Nanobody design against a betaproteobacterial histidine phosphatase family protein

The target is a histidine phosphatase family protein from Betaproteobacteria.

Target sequence: MPAPDVVETIVMVRHGEKPMQGLGQLNCQGLNRSLALPKVLQRLYGKPDVIIAPNPAILKSDLGRSYAYVRPLATIEPTAIVNGMPVEVTLGYDDRDGLVDRLLASDLQGKTVYVAWEHRIAEQVAKTLMKRLGTSEDVVPRWGGGDYDSIYVVRVTGVTGQTRTARFAHDHQHLDGVSTRCP

Starting nanobody sequence, numbered sequentially: QVQLVESGGGLAQAGGSLRLSCAASGRTFIIYRTAWFRQPPGKEREFVAAGSPYGGTTYYADSVKGRFTISRDNAKNTVYLQMNSLKPEDTAVYYCAAKLGGFSKNPAEYDYWGQGTQVTVSS

All structures and binding outcomes described here are computed, and none has been measured.

The first mutant carries G56F in CDR2 and is a far poorer predicted binder than the starting design, which remains the parent sequence, meaning the best design so far. G56 only grazes target D101, and with phenylalanine there the nanobody cannot be placed on the target with confidence. The loop may lack room for a ring, or may need the backbone freedom of glycine.

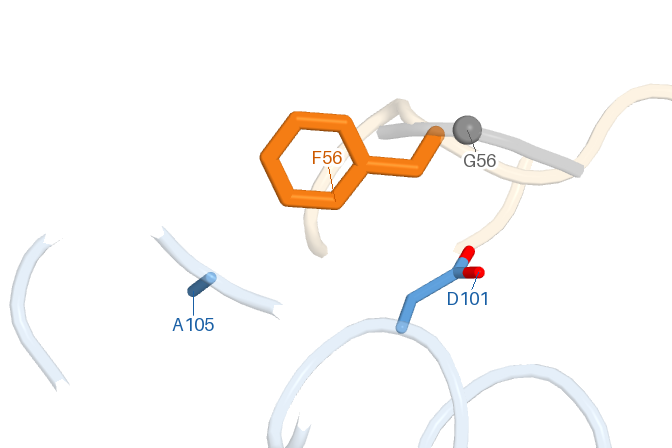
G56F near target D101 and A105, with the old residue in gray, the new side chain in orange and target residues in blue. Throughout, dashed lines are the polar contacts of just the one model drawn; the text counts only contacts that most of the models share.

Y54A, also in CDR2, is predicted to destabilize the complex severely. In the parent sequence, Y54 hydrogen bonds to target E88 and T90 and lies against target T90, L91, D101 and R102, bridging a loop and a helix. The alanine mutant has no dependable binding pose, plausibly because a methyl group can neither span that surface nor form the hydrogen bonds.

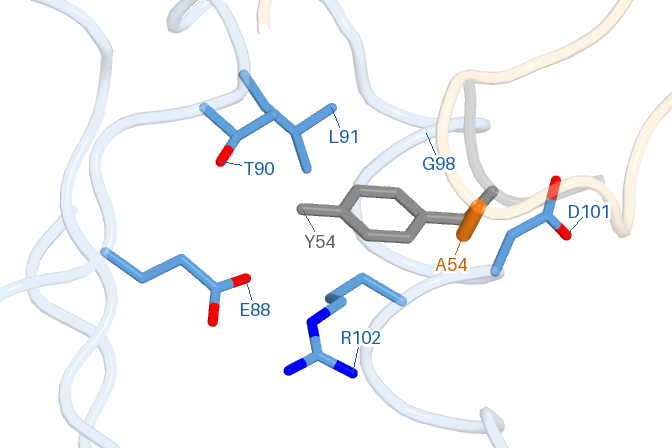
Y54A with target E88, T90, L91, D101 and R102.

With T57I in CDR2, the modelled interaction gets much weaker. T57 rests on target D97 and hydrogen bonds to target D101 and R132, while its backbone also bonds to D101. Isoleucine keeps the branched shape but has no hydroxyl to offer these charged neighbours, which may be why the mutant's placement is uncertain.

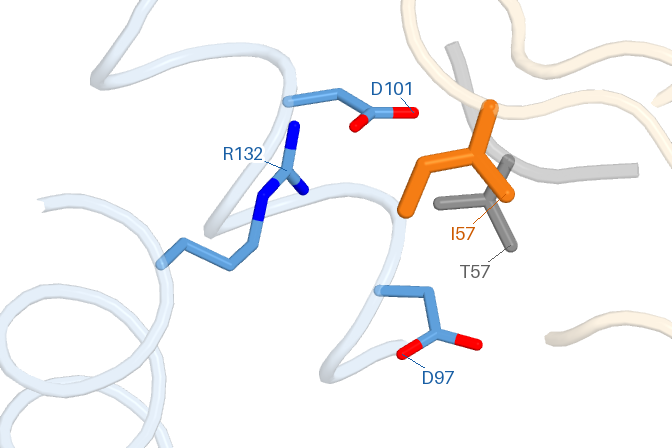
T57I beside target D97, D101 and R132.

The CDR1 mutant I30S underperforms the parent sequence in silico. I30 packs against target T90, whereas the shorter serine hardly reaches it. Loss of this small nonpolar contact is the likely cost.

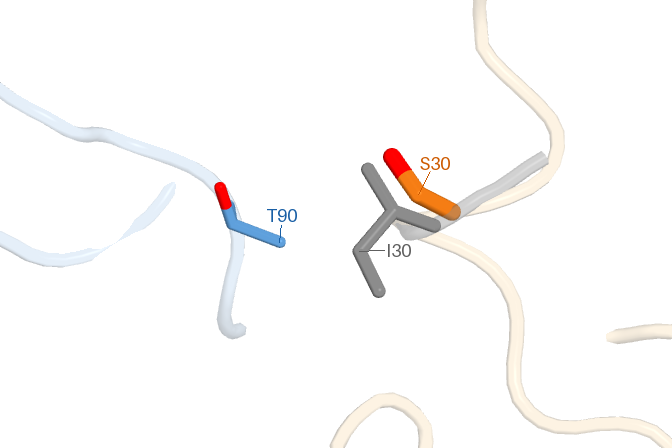
I30S next to target T90.

S52K, in CDR2, is predicted to be highly damaging. S52 hydrogen bonds to target D101, and although lysine could in principle pair with that carboxylate, no reliable complex emerges. A complementary charge may be of little use if the side chain is too long for the site.

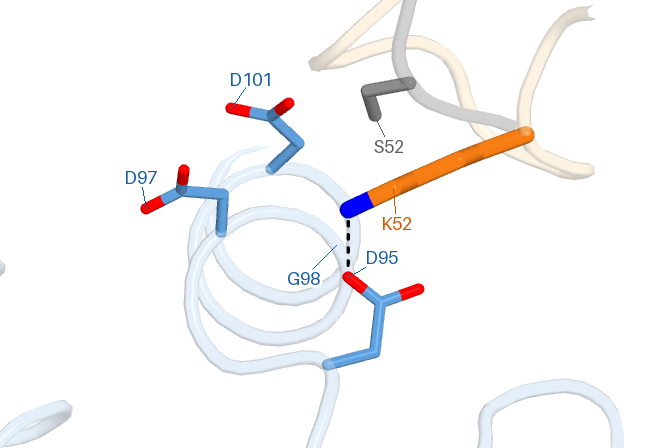
S52K among target D95, D97, G98 and D101.

The CDR3 substitution A108E is predicted to be tolerated, with essentially no change. Neither alanine nor glutamate makes a lasting contact with the target, so the added charge probably sits outside the interface. The parent sequence keeps A108.

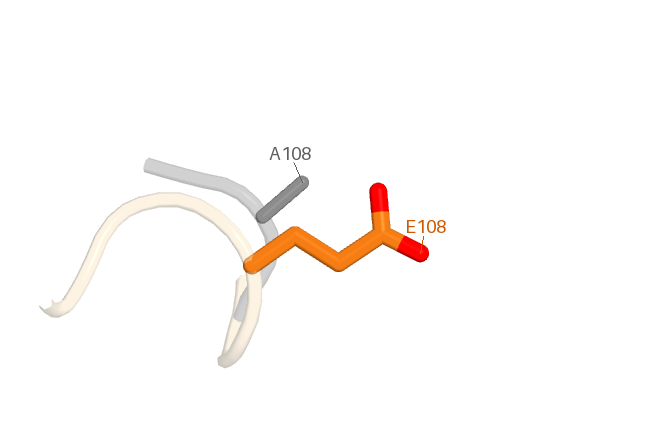
A108E, with no target residue near enough to draw.

S52Y makes the nanobody a much poorer predicted binder. Tyrosine retains a hydroxyl, but holds it much farther from the CDR2 backbone than the serine that bonds to target D101, and the mutant finds no convincing pose. Taken with the lysine result, this suggests that space at position 52 is limited.

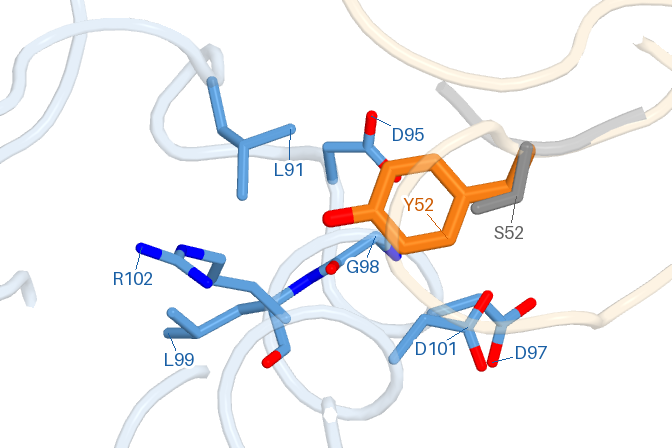
S52Y laid onto the parent's pose, with target residues including D95, D97, G98 and D101.

Y54L greatly weakens the modelled interaction. Leucine offers more nonpolar surface than alanine, but it lacks the flat ring of this CDR2 tyrosine and the hydroxyl suited to bonding with target E88 and T90. The pose is again uncertain, so hydrophobic bulk alone seems a poor replacement.

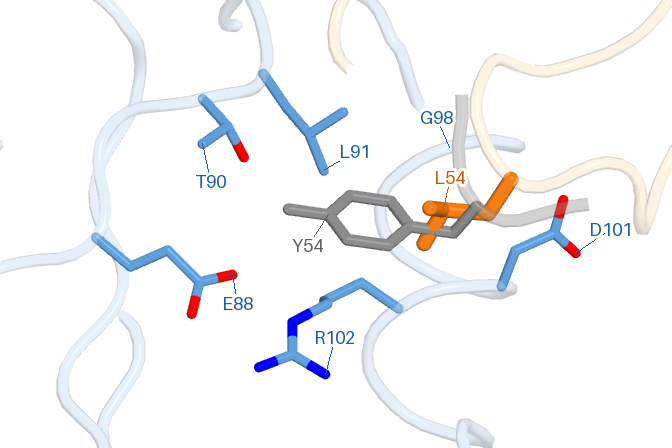
Y54L with target E88, T90, L91, D101 and R102.

A mutant combining I31M in CDR1, S52N in CDR2 and G102R in CDR3 outperforms the parent sequence in silico. M31 packs against target T90 as isoleucine does, and N52 keeps the hydrogen bond to target D101 while also pressing against it. Where G102 gives target D94 a backbone hydrogen bond, binder R102 forms a salt bridge with D94 and lies along both it and target D95. Elsewhere, binder I30 and Y54 lose their packing against target T90, as does binder P53 against target L91. Arginine suits this acidic loop and is a plausible source of the gain, but the mutant does not separate the three substitutions. All three enter the parent sequence.

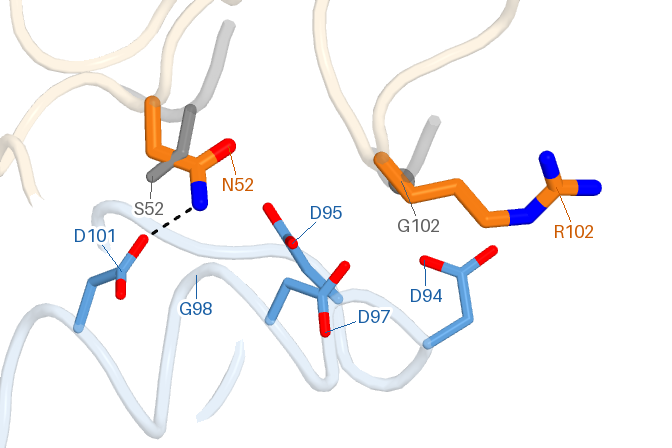
G102R and S52N with target D94, D95, D97, G98 and D101.

R33N, in CDR1, leaves the modelled interaction about as strong as in the new parent sequence. The salt bridge to target D95 becomes a hydrogen bond, and binder L100 gains packing against target I58. A neutral polar partner may be enough for D95, or the added packing may offset the lost charge. R33 is retained.

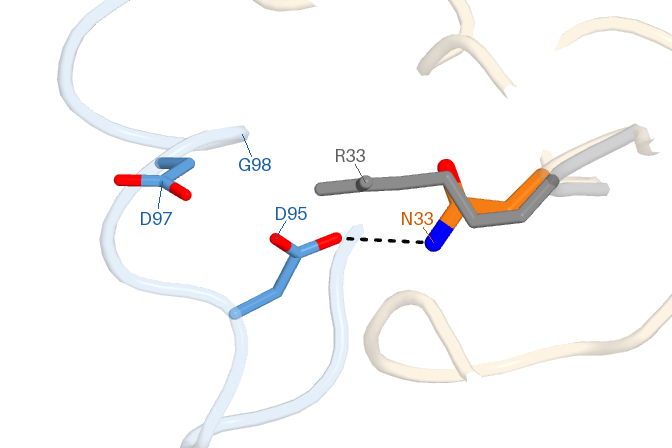
R33N near target D95, D97 and G98.

The CDR2 substitution G55N is predicted to be strongly destabilizing to the complex. G55 makes only glancing contact with target D101, yet the mutant has no trustworthy pose, so direct contacts do not explain the loss. As at position 56, the loop may need a conformation or a close approach that favors glycine.

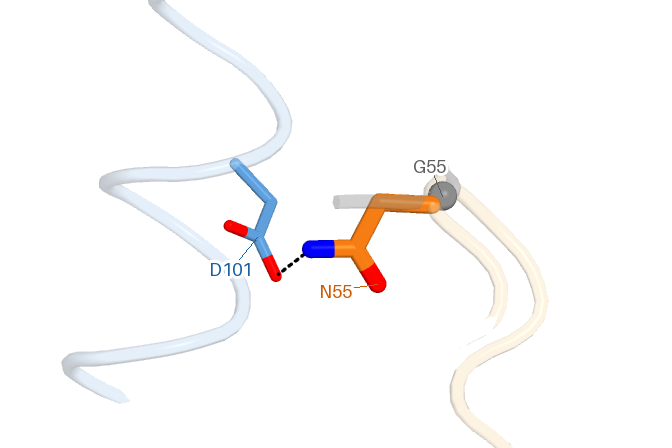
G55N beside target D101.

L100M, in CDR3, gives a better predicted binder. In the parent sequence leucine just brushes target I58, and methionine touches target N55 and I58 only lightly. The clearer changes are elsewhere: binder M31 gains packing against target V89, and binder Y54 regains it against target T90 while losing it against D101. The flexible, unbranched side chain may let the nanobody settle differently, though its own contacts do not account for the gain. M100 is carried forward.

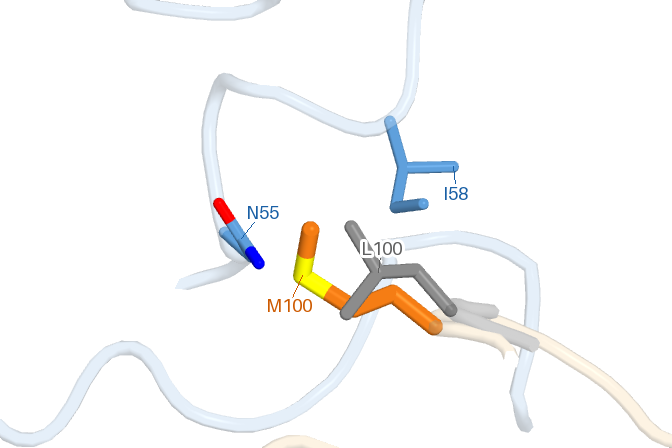
L100M with target N55 and I58.

With Y54V in CDR2, the nanobody underperforms the updated parent sequence in silico. Valine packs against target L91, G98, D101 and R102, but the hydrogen bonds to target E88 and T90 are gone, and binder M31 loses its packing against target V89 and T90. Binder P53 now meets target T90 and binder R102 adds a backbone hydrogen bond to target D94, apparently without making up the difference. Like alanine and leucine, valine probably cannot replace tyrosine's reach to the target loop. Its smaller penalty arises in a different parent sequence, so it need not be the best of these replacements.

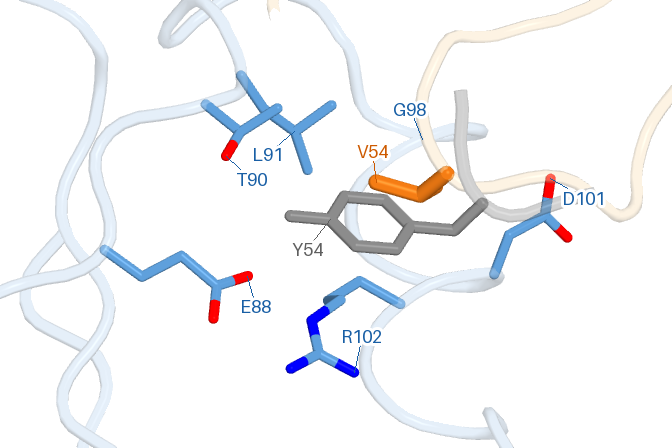
Y54V with target E88, T90, L91, G98, D101 and R102.

N52S, which restores the starting CDR2 residue, is predicted to be advantageous and joins the parent sequence. Both residues hydrogen bond to target D101, but with serine, binder R102 also gains a backbone hydrogen bond to target D94. The smaller side chain may fit more easily, in keeping with the lysine and tyrosine results. This also suggests that the triple mutant owes its gain to I31M, G102R or both.

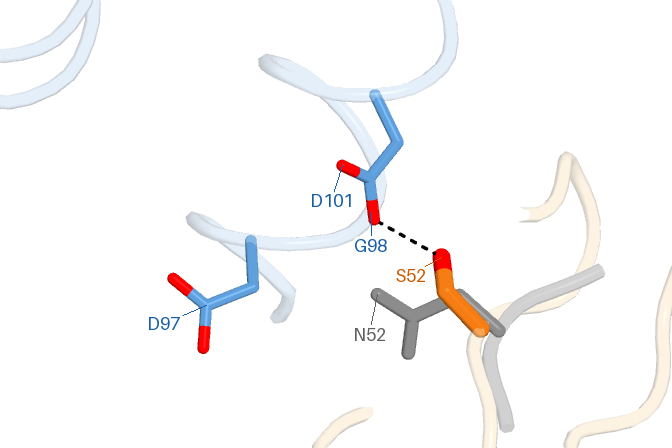
N52S beside target D97, G98 and D101.

Together, R33E in CDR1, Y54Q in CDR2 and G101R in CDR3 are predicted to be very damaging. In the parent sequence, R33 forms a salt bridge with target D95, Y54 bridges the target's loop and helix, and G101 skims target I58, D94 and D95. The mutant cannot be positioned reliably. Glutamate may repel D95, glutamine lacks the aromatic ring, and arginine may crowd the space beside CDR3, but the loss cannot be assigned to any one of them.

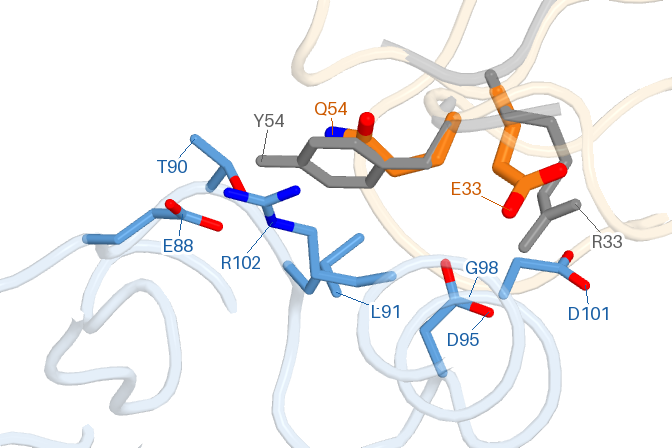
Y54Q and R33E laid onto the parent's pose, with target residues including E88, T90, L91 and D95.

T57I, made this time in the current parent sequence, again yields a far poorer predicted binder. Here a pose is available to inspect: isoleucine packs against target D97 and D101, but the hydrogen bonds from position 57 to target D101 and R132 disappear. Neighbouring binder G56 picks up a backbone hydrogen bond to D101, which seems not to compensate. The same outcome in two backgrounds points to a need for the threonine hydroxyl, and T57 stays.

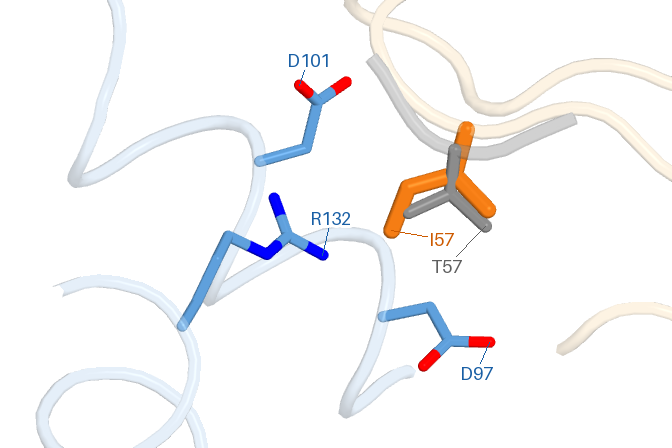
T57I in the current parent sequence, with target D97, D101 and R132.

The best design overall carries I31M, L100M and G102R. It is a far better predicted binder than the starting nanobody, and its interface is modelled with confidence.

Final sequence: QVQLVESGGGLAQAGGSLRLSCAASGRTFIMYRTAWFRQPPGKEREFVAAGSPYGGTTYYADSVKGRFTISRDNAKNTVYLQMNSLKPEDTAVYYCAAKMGRFSKNPAEYDYWGQGTQVTVSS

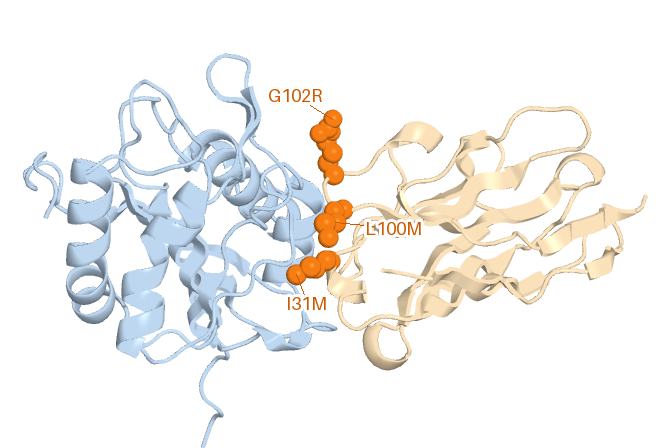
The whole final complex, with the target in pale blue, the nanobody in pale orange and the side chains introduced by I31M, L100M and G102R as orange spheres.

The predictions favor a binder whose interface centres on the starting CDR2. Position 54 is best as tyrosine, which hydrogen bonds to target E88 and T90 and packs against target T90, L91 and R102. Small hydroxyl side chains suit the acidic helix, with binder S52 bonding to target D101 and binder T57 to target D101 and R132, and glycine is preferred at binder positions 55 and 56. Binder P53 rests on target L91 and binder Y59 hydrogen bonds to target D97, although neither is tested by substitution.

Around this core, the predictions favor nonpolar side chains at binder positions 30 and 31 against target T90, and methionine at position 100, which packs against target I58 in the final model. The target's acidic D94 and D95 are met by binder R102 and R33, though asparagine does about as well at 33, and the separate contributions of binder M31 and R102 are unresolved. The changes to avoid are bulky residues at 52, replacement of Y54 or the two glycines after it, a purely nonpolar side chain at 57 and a small polar one at 30. An acidic residue facing target D95 is also suspect, though the evidence comes only from a combined mutant.